# Mutating an antibody Fv against a Methanobacterium RelE/StbE toxin

The target was an mRNA interferase toxin of the RelE/StbE family, from a type II toxin-antitoxin system in Methanobacterium.

Target sequence: MTFFLDVSDEAKHRLRKLKKKDPELTKRILKKFDLIIKNPYHYEVLKGDLHDARKAPVGDKYRIIFDIHEDEKSVIILLFGHRKDIYTKNELFKAFQKSKKRR

Starting antibody Fv: VH: EVKLVESGGGLVQPGGSRKLSCAASGFTLNDYNMAWVRQAPGKGPEWVAFIHAFFDNKYYADTVTGRFTISRENAKNTLYLEMSSLRSEDTAMYYCARMLDRNSDDDEDEYWGQGTSVTVSS VL: DVVMTQTPLSLPVSLGDQASISCRSSQSLLSSSGENRLHWYLQKPGQSPKLLIYKLSNRASGVPDRFSGSGSGTDFTLKISRVEAEDLGVYFCSQNLQGMQTFGGGTKLEIK

Modelled complex:
């Protein structure tokens, strides 16, 4: 079953910038969105301040962080970025808090 | 000022094809979730096709799946609906719409075009 | 799909009357965060539908305060405290909790 895709404002902003800078990475990220919505529970659950959010890899270096809204049958892409620093980005926690309030 | 203008409707025979266009101005079409919504005479509106902001993830009503295709052309800021294998029950006013974003914290108005009429009749 | 059912189909009124329109959904529209994902639209003759009330009770921009929405779960009501000529037309309820939005069949508000 395919979930409906939603994208946070923070992730949309990053996508607009990345599209111009690195079209190939953008294609890989968007392709992963398609895989995530087909089987979102496949991906690892995060702990701590991001508990219940999930991560999906894009190659070795990048991660997509997302949340699942079962009642809406939707996935919300919270943010994407380099694995070394994505988990400390204020943008991610802002998007996550908005997603939790929406639930 | 946000504006959506549909065109390409008209009379068509059953089994025929049509391509509707929606010219958008006052905003960048690729930045928003967009839809085609139809309304048969005397009936409520029905979403028939939806396309996500930024990429080509698409959804279709069961009544049109396999026959209709939504697309956009970002260079022209234009949304399209390609319709094939048309049936009498596809007769409706077709609207292009920028719909509410479920993710937005702020109130956000919807914008609908004036519509273009498609009549499928033998 | 979530089915939206409106009553009445036609509501004749005199100007200045209070009007009340009912909408029922085939399943709850209450999200896990406590929001009712129920919206109201007005379609005036010869025009496209326009958003009137979103998320149960929030008036869209430019909508007068004589319009109010209420209800919960599966039963919803739109009230107009003093009907004016500009309020005449067809009212639709809709949901966007799951998937593509679905709409009711409409209630025509018309002069007696």
């Amino acid at each position: 079953m395919t979930f409906f895709l939603d994208v946070s404002d923070e992730a949309k902003h990053r996508l607009r910038k990345l599209k111009k800078k690195d079209p190939e990475l953008t294609k890989r990220i968007l392709k992963k969105f398609d895989l995530i919505i087909k089987n979102p529970y496949h991906y690892e659950v995060l702990k701590g301040d991001l508990h219940d959010a999930r991560k999906a890899p894009v190659g070795d270096k990048y991660r997509i962080i997302f949340d699942i809204h079962e009642d809406e049958k939707s996935v919300i892409i919270l943010l994407f970025g380099h694995r070394k620093d994505i988990y400390t980005k204020n943008e991610l926690f802002k998007a996550f808090q908005k997603s939790k309030k929406r639930r | 000022e946000v504006k959506l203008v549909e065109s390409g409707g008209g009379l068509v025979q059953p089994g025929g094809s049509r391509k509707l266009s929606c010219a958008a101005s006052g905003f960048t079409l690729n930045d928003y979730n967009m839809a085609w919504v139809r309304q048969a005479p005397g009936k409520g509106p029905e979403w028939v096709a939806f396309i996500h902001a930024f990429f080509d993830n698409k959804y279709y009503a069961d009544t049109v799946t396999g026959r209709f295709t939504i697309s956009r052309e970002n260079a022209k800021n234009t949304l399209y609906l390609e319709m094939s294998s048309l049936r009498s029950e596809d007769t409706a006013m077709y609207y292009c719409a920028r719909m509410l974003d479920r993710n937005s914290d702020d109130d956000e108005d919807e914008y609908w075009g004036q519509g273009t009429s498609v009549t499928v009749s033998s | 799909d979530v089915v939206m059912t409106q009553t009445p189909l036609s509501l004749p009124v005199s100007l200045g009357d209070q009007a009340s329109i009912s909408c029922r959904s085939s399943q709850s529209l209450l999200s896990s965060s406590g929001e009712n994902r129920l919206h109201w639209y007005l379609q005036k003759p010869g025009q496209s539908p326009k958003l009137l009330i979103y998320k149960l009770s929030n008036r869209a921009s430019g909508v007068p305060d004589r319009f109010s929405g209420s209800g919960s779960g599966t039963d919803f009501t739109l009230k107009i405290s003093r009907v004016e000529a500009e309020d005449l037309g067809v009212y639709f309820c809709s949901q966007n909790l799951q998937g593509m939005q679905t709409f009711g069949g409409g209630t025509k508000l018309e002069i007696k």

Numbering is sequential along each chain, not by an antibody scheme. All structures and binding changes here were computed, not measured in the lab.

In the starting design, heavy CDR-H2 lay along a target strand. Heavy H52 and Y59 hydrogen-bonded to its backbone, heavy F50 rested on target F4, and heavy F54 and F55 reached the neighbouring helices. Heavy D31, D101 and R102 formed salt bridges with target R16, K12 and D6, respectively. The light chain met target D71 to K73 and the C-terminal tail. Each variant was made from, and compared with, the best design so far, called the baseline.

1. Heavy F54R replaced a CDR-H2 ring that lay against target K12 and R16. The variant ranked worse and was dropped. The model could not place it with confidence, so its contacts were unknown. Lysine and arginine offer a ring their hydrocarbon stems, but their positive tips would probably repel an incoming arginine.

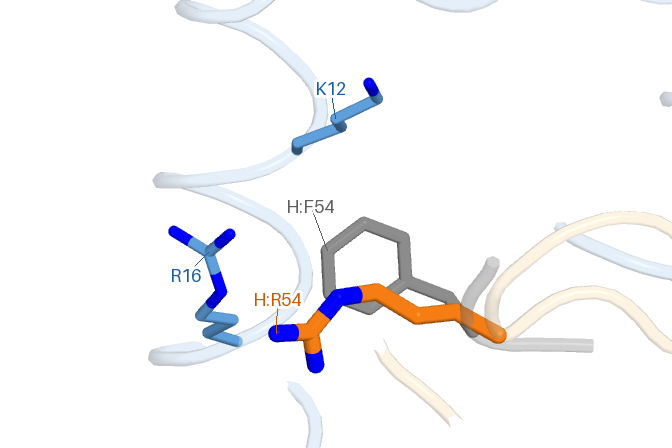
Heavy F54R beside target K12 and R16, with the old side chain in gray, the new one in orange and target residues in blue. These views use one predicted model apiece and draw its polar contacts as dashes; only those that persist from model to model count as bonds in the text.

2. Heavy F55R changed the next ring, which sat on target L5, L30 and F33. Predicted affinity decreased sharply, and the baseline stood. No reliable pose emerged. Those target residues form a hydrophobic patch, where a charged group would likely shed water without finding a partner.

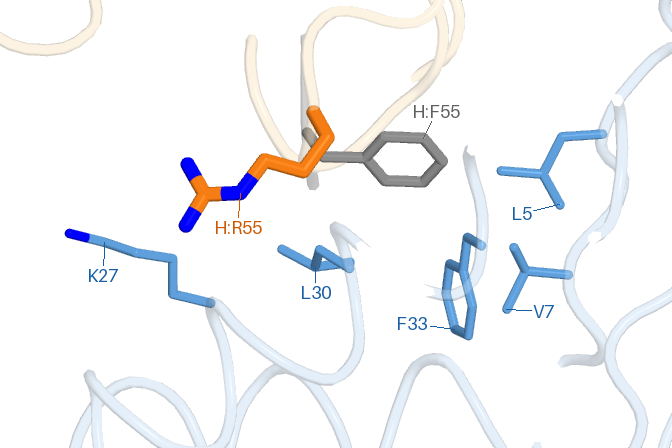
Heavy F55R with target L5, V7, K27, L30 and F33.

3. Heavy R102P altered a CDR-H3 arginine that touched target F4 and paired with target D6, while lying near the target's own positive R102. The result was a large predicted loss, and the mutation was discarded. The pose became uncertain. Proline cannot make the salt bridge, and it may also have distorted the loop.

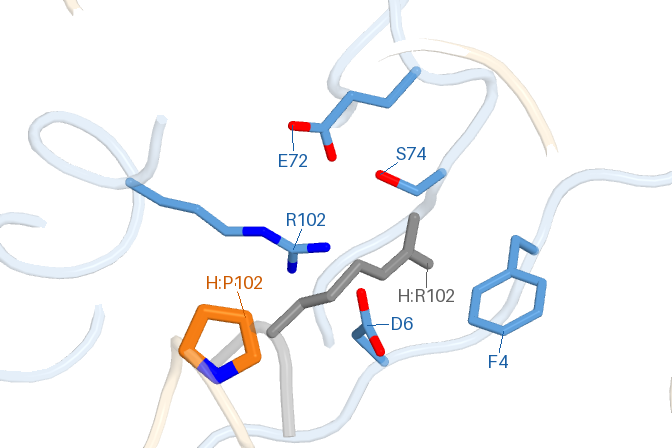
Heavy R102P with target F4, D6, E72, S74 and R102.

4. The next variant was heavy Y59F + heavy R102G + light S31G. Besides the arginine, this changed a tyrosine that rested on target F4 and hydrogen-bonded to the backbone of target F3 and L5, and a serine that grazed target D71 and R102. It was far less likely to bind, by the model, and was set aside. With no dependable pose, the cause was open: losing the tyrosine hydroxyl or the salt bridge could have hurt, as could the flexibility of glycine.

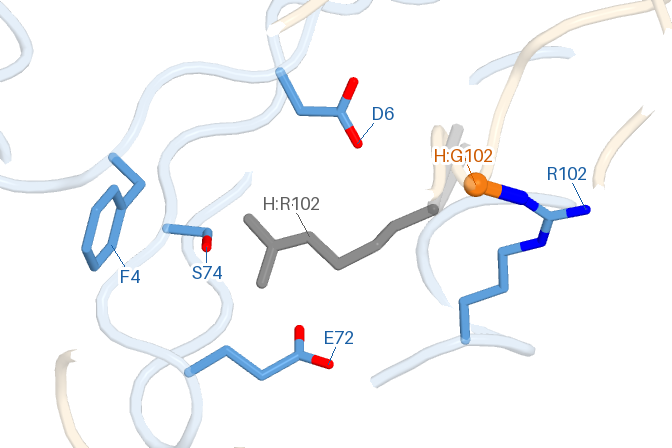
Heavy R102G with target F4, D6, E72, S74 and R102.

5. Heavy M99P changed a residue at the base of CDR-H3 that had no lasting contact with the target. The ranking was essentially unchanged, so methionine stayed. Proline made no steady contact either. A backbone hydrogen bond between light S33 and target R103 disappeared, apparently at little cost.

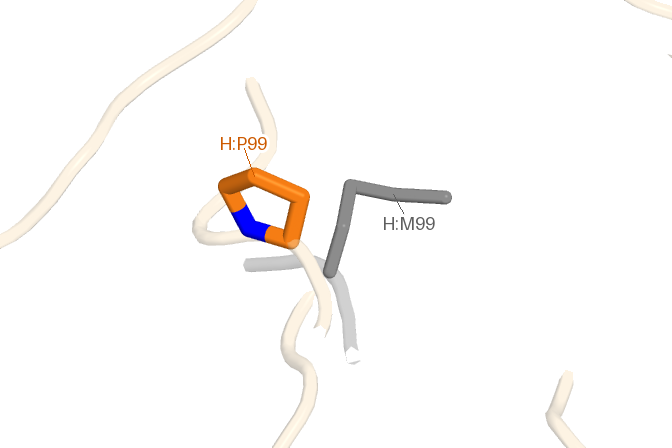
Heavy M99P, with no target residue near enough to draw.

6. Heavy D106E + light S31A + light S33N came next. Heavy D106 had no steady partner and light S31 only brushed the target, whereas light S33 hydrogen-bonded to the tail's backbone from target K101 to R103. The combination was predicted to strengthen binding and became the baseline. Heavy E106 now hydrogen-bonded to target H13 and lay against target D9, despite their shared charge. Light A31 just reached target E72, and light N33 skimmed target K98, S99 and K101. Light S32 gained contacts with target H69 and E72, and light L97 also met E72. Glutamate's extra reach may have helped, as may the resettled light chain, but no mutation was tested alone.

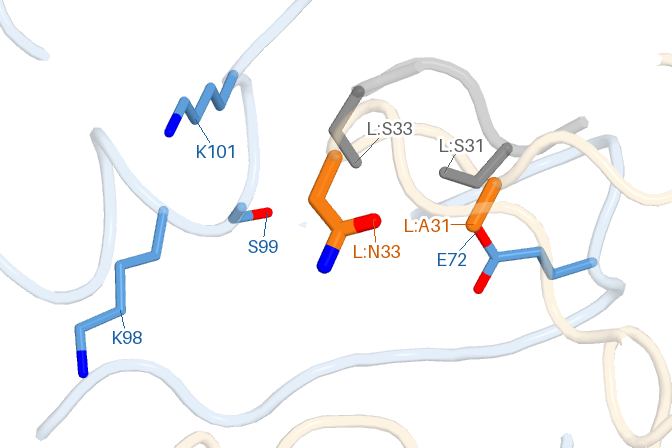
Light S33N + light S31A with target E72, K98, S99 and K101, the old binder laid onto the new pose.

7. Heavy H52N replaced a histidine that touched target L5 and hydrogen-bonded to its backbone. Predicted affinity increased, and the mutation was carried forward. Asparagine kept both interactions, while heavy F55 additionally reached target D34. The smaller amide may have let CDR-H2 settle more comfortably while still satisfying the target strand.

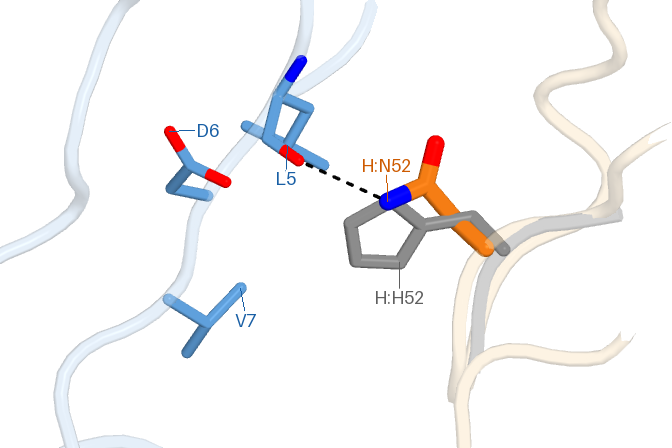
Heavy H52N with target L5, D6 and V7.

8. Heavy R102S returned to the arginine that rested on target F4 and paired with target D6. This variant ranked far worse and was rejected. Serine hydrogen-bonded to target R102 but kept neither original contact. Elsewhere, heavy D31 lost a salt bridge to target K19, and light L97 left target E72. Since serine lacks proline's backbone constraint, the likeliest common explanation for both results was the loss of arginine's reach and charge.

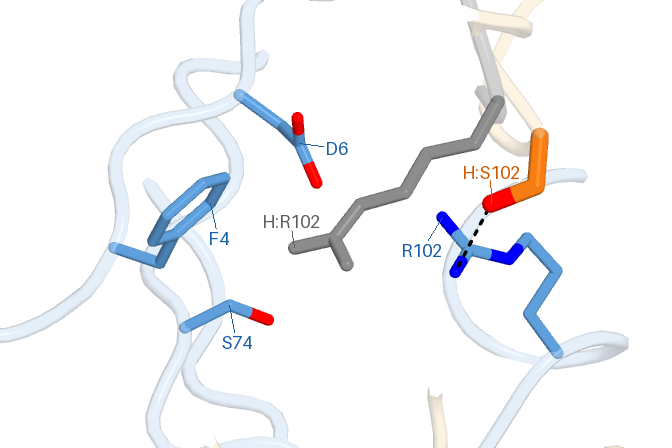
Heavy R102S with target F4, D6, S74 and R102.

9. Heavy E108Q removed a negative charge from a CDR-H3 position that made no regular contact with the target. It brought a predicted gain and joined the baseline. Glutamine also stayed clear of the target, although heavy R102 now lay against target D6 as well as pairing with it. The direct contacts did not explain the gain. Perhaps less crowding of charge in this very acidic loop helped to position the arginine.

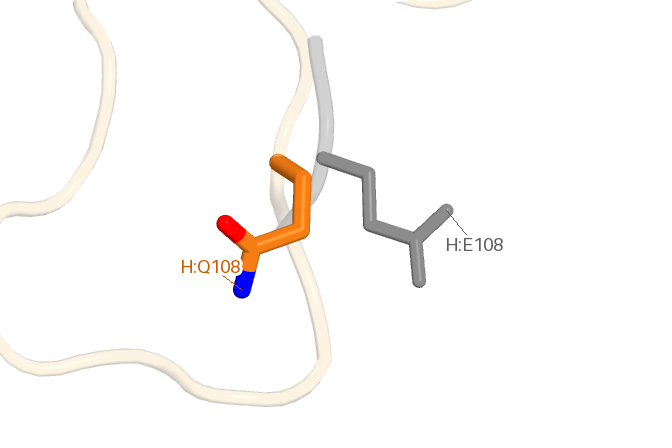
Heavy E108Q, with no target residue near enough to draw.

10. Heavy F55I put a branched aliphatic side chain in place of the ring on target L5, L30 and F33. It was predicted to weaken binding greatly, and phenylalanine was retained. Isoleucine still touched target L5 and L30 but missed F33. Heavy R102 and N103 also lost their close packing against target D6, and the light chain's contacts rearranged. Taken with variant 2, this suggested that the patch needed a large, flat ring, and that hydrophobicity alone was insufficient.

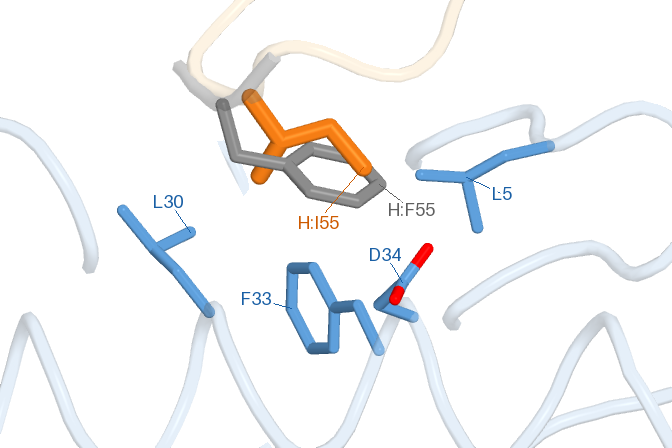
Heavy F55I with target L5, L30, F33 and D34.

11. Heavy R102E + heavy N103S + light S32Y changed residues on both chains. Heavy R102 and N103 both engaged target D6, with N103 also touching target I76, while light S32 touched target H69 and hydrogen-bonded to E72. The model rated the variant much less likely to bind, and it was not kept. Its placement was unreliable. Glutamate facing target D6 would be expected to repel it, but the shorter serine or the bulky tyrosine could also have contributed.

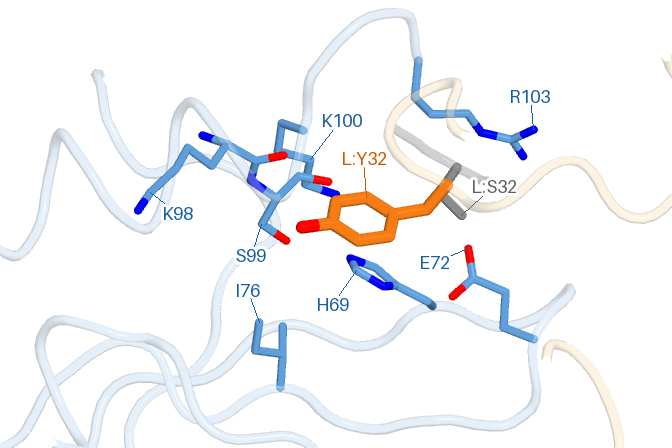
Light S32Y near target H69, E72, I76 and K98, the variant laid onto the earlier design's pose.

12. Heavy F54Y + heavy R102N + heavy S104K followed. In the baseline, heavy F54 lay among target K12, L15, R16 and L30, heavy R102 paired with target D6, and heavy S104 hydrogen-bonded to target D9. Predicted affinity fell steeply, leaving the baseline in place. Heavy Y54 hydrogen-bonded to target R16 but lost the ring's other partners, and heavy N102 touched target R102 instead of D6. Heavy K104 formed a salt bridge with target D9, which seemingly could not compensate. Given variant 8, losing the arginine might alone have been enough, so the tyrosine's share remained unclear.

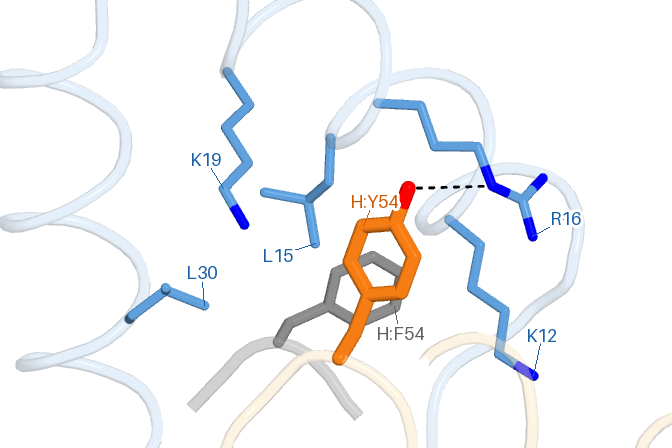
Heavy F54Y with target K12, L15, R16, K19 and L30.

13. In heavy D31A + heavy F50I + heavy S104R, the original residues had made salt bridges to target R16 and K19, packed against target F4, and hydrogen-bonded to target D9, respectively. This too was a large predicted loss and was abandoned. The binder shifted on the target. Heavy A31 made only a backbone hydrogen bond to target K12, heavy I50 still touched target F4, and heavy R104 paired with target D9. Heavy R102 and N103 loosened their hold on target D6. The missing CDR-H1 salt bridges were a plausible cause, though the smaller side chain at heavy 50 or the larger one at heavy 104 could also have moved the pose.

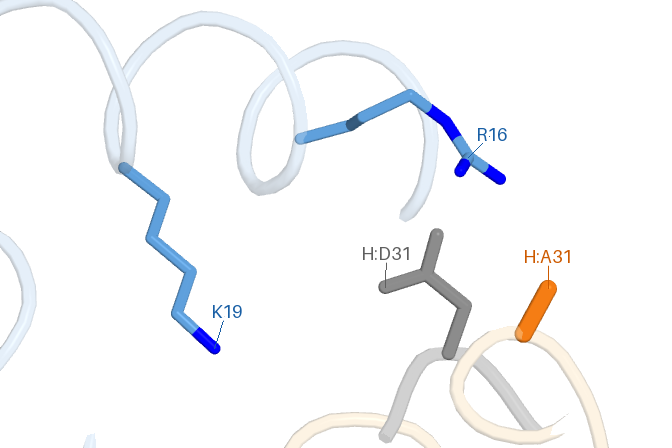
Heavy D31A with target R16 and K19.

14. Heavy F54L substituted leucine for the ring lying among target K12, L15, R16 and L30. The variant ranked worse, so phenylalanine remained. Leucine touched target K12, L15 and R16 but fell short of L30, and heavy D31 lost its salt bridge to target K19. Together with variant 1, this suggested a site suited to a large, uncharged side chain.

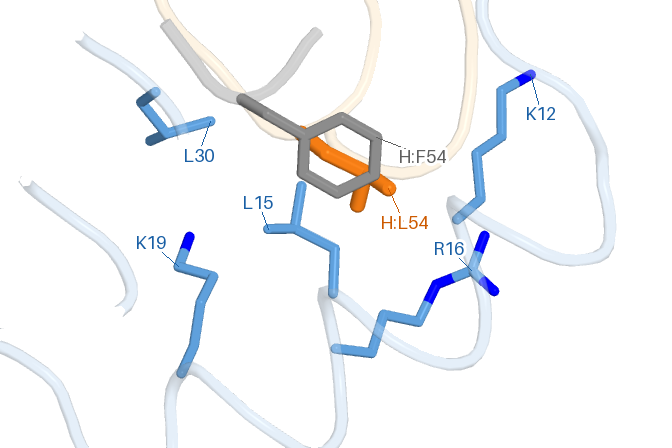
Heavy F54L with target K12, L15, R16, K19 and L30.

15. Light N36M changed a CDR-L1 residue with no consistent target partner. Predicted binding hardly moved, and the mutation was not adopted. Methionine found no partner either, which probably explained the indifference.

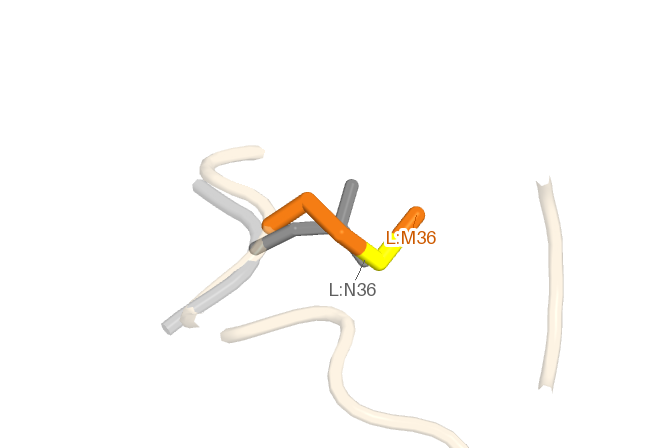
Light N36M, with no target residue near enough to draw.

The best design overall was variant 9, carrying heavy H52N + heavy D106E + heavy E108Q + light S31A + light S33N. It ranked far better than the start, and its interface was predicted with confidence.

Final antibody Fv: VH: EVKLVESGGGLVQPGGSRKLSCAASGFTLNDYNMAWVRQAPGKGPEWVAFINAFFDNKYYADTVTGRFTISRENAKNTLYLEMSSLRSEDTAMYYCARMLDRNSDEDQDEYWGQGTSVTVSS VL: DVVMTQTPLSLPVSLGDQASISCRSSQSLLASNGENRLHWYLQKPGQSPKLLIYKLSNRASGVPDRFSGSGSGTDFTLKISRVEAEDLGVYFCSQNLQGMQTFGGGTKLEIK

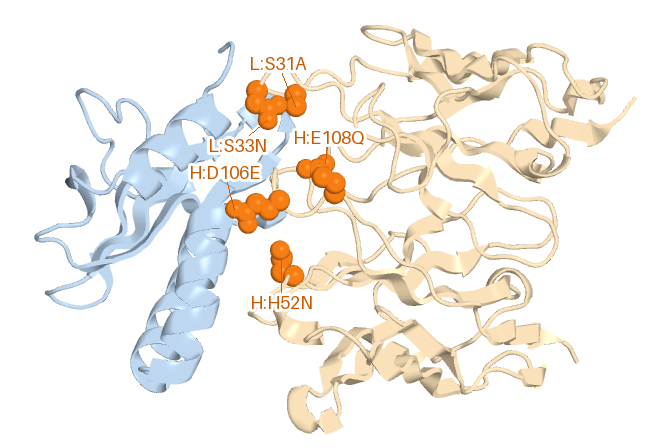
The final complex, with the target in pale blue, the binder in pale orange and side chains that differ from the start as orange spheres.

For this target, the predictions favored phenylalanine at heavy 55, covering target L5, L30 and F33, and at heavy 54, reaching past the stems of target K12 and R16 to L15 and L30. They also favored arginine at heavy 102 opposite target D6, since every variant without it ranked far worse. Asparagine was preferred to histidine against the strand backbone at heavy 52, and glutamine to glutamate at heavy 108, away from the target.

Other contacts were present in the best design but never tested singly. Heavy F50 and Y59 covered target F4, with the tyrosine also bonding to the strand backbone. Acidic heavy D31 and D101 faced the basic helix bearing target K12, R16 and K19. Polar heavy N103, S104 and E106 met target D6, D9 and H13, while light S32, R37, L97 and Q98 gathered around target E72.

The predictions argued against arginine or smaller aliphatic side chains at heavy 54 and 55, and against giving up the salt bridge to target D6. Adding a positive residue opposite target D9 did not rescue variants that had lost established contacts.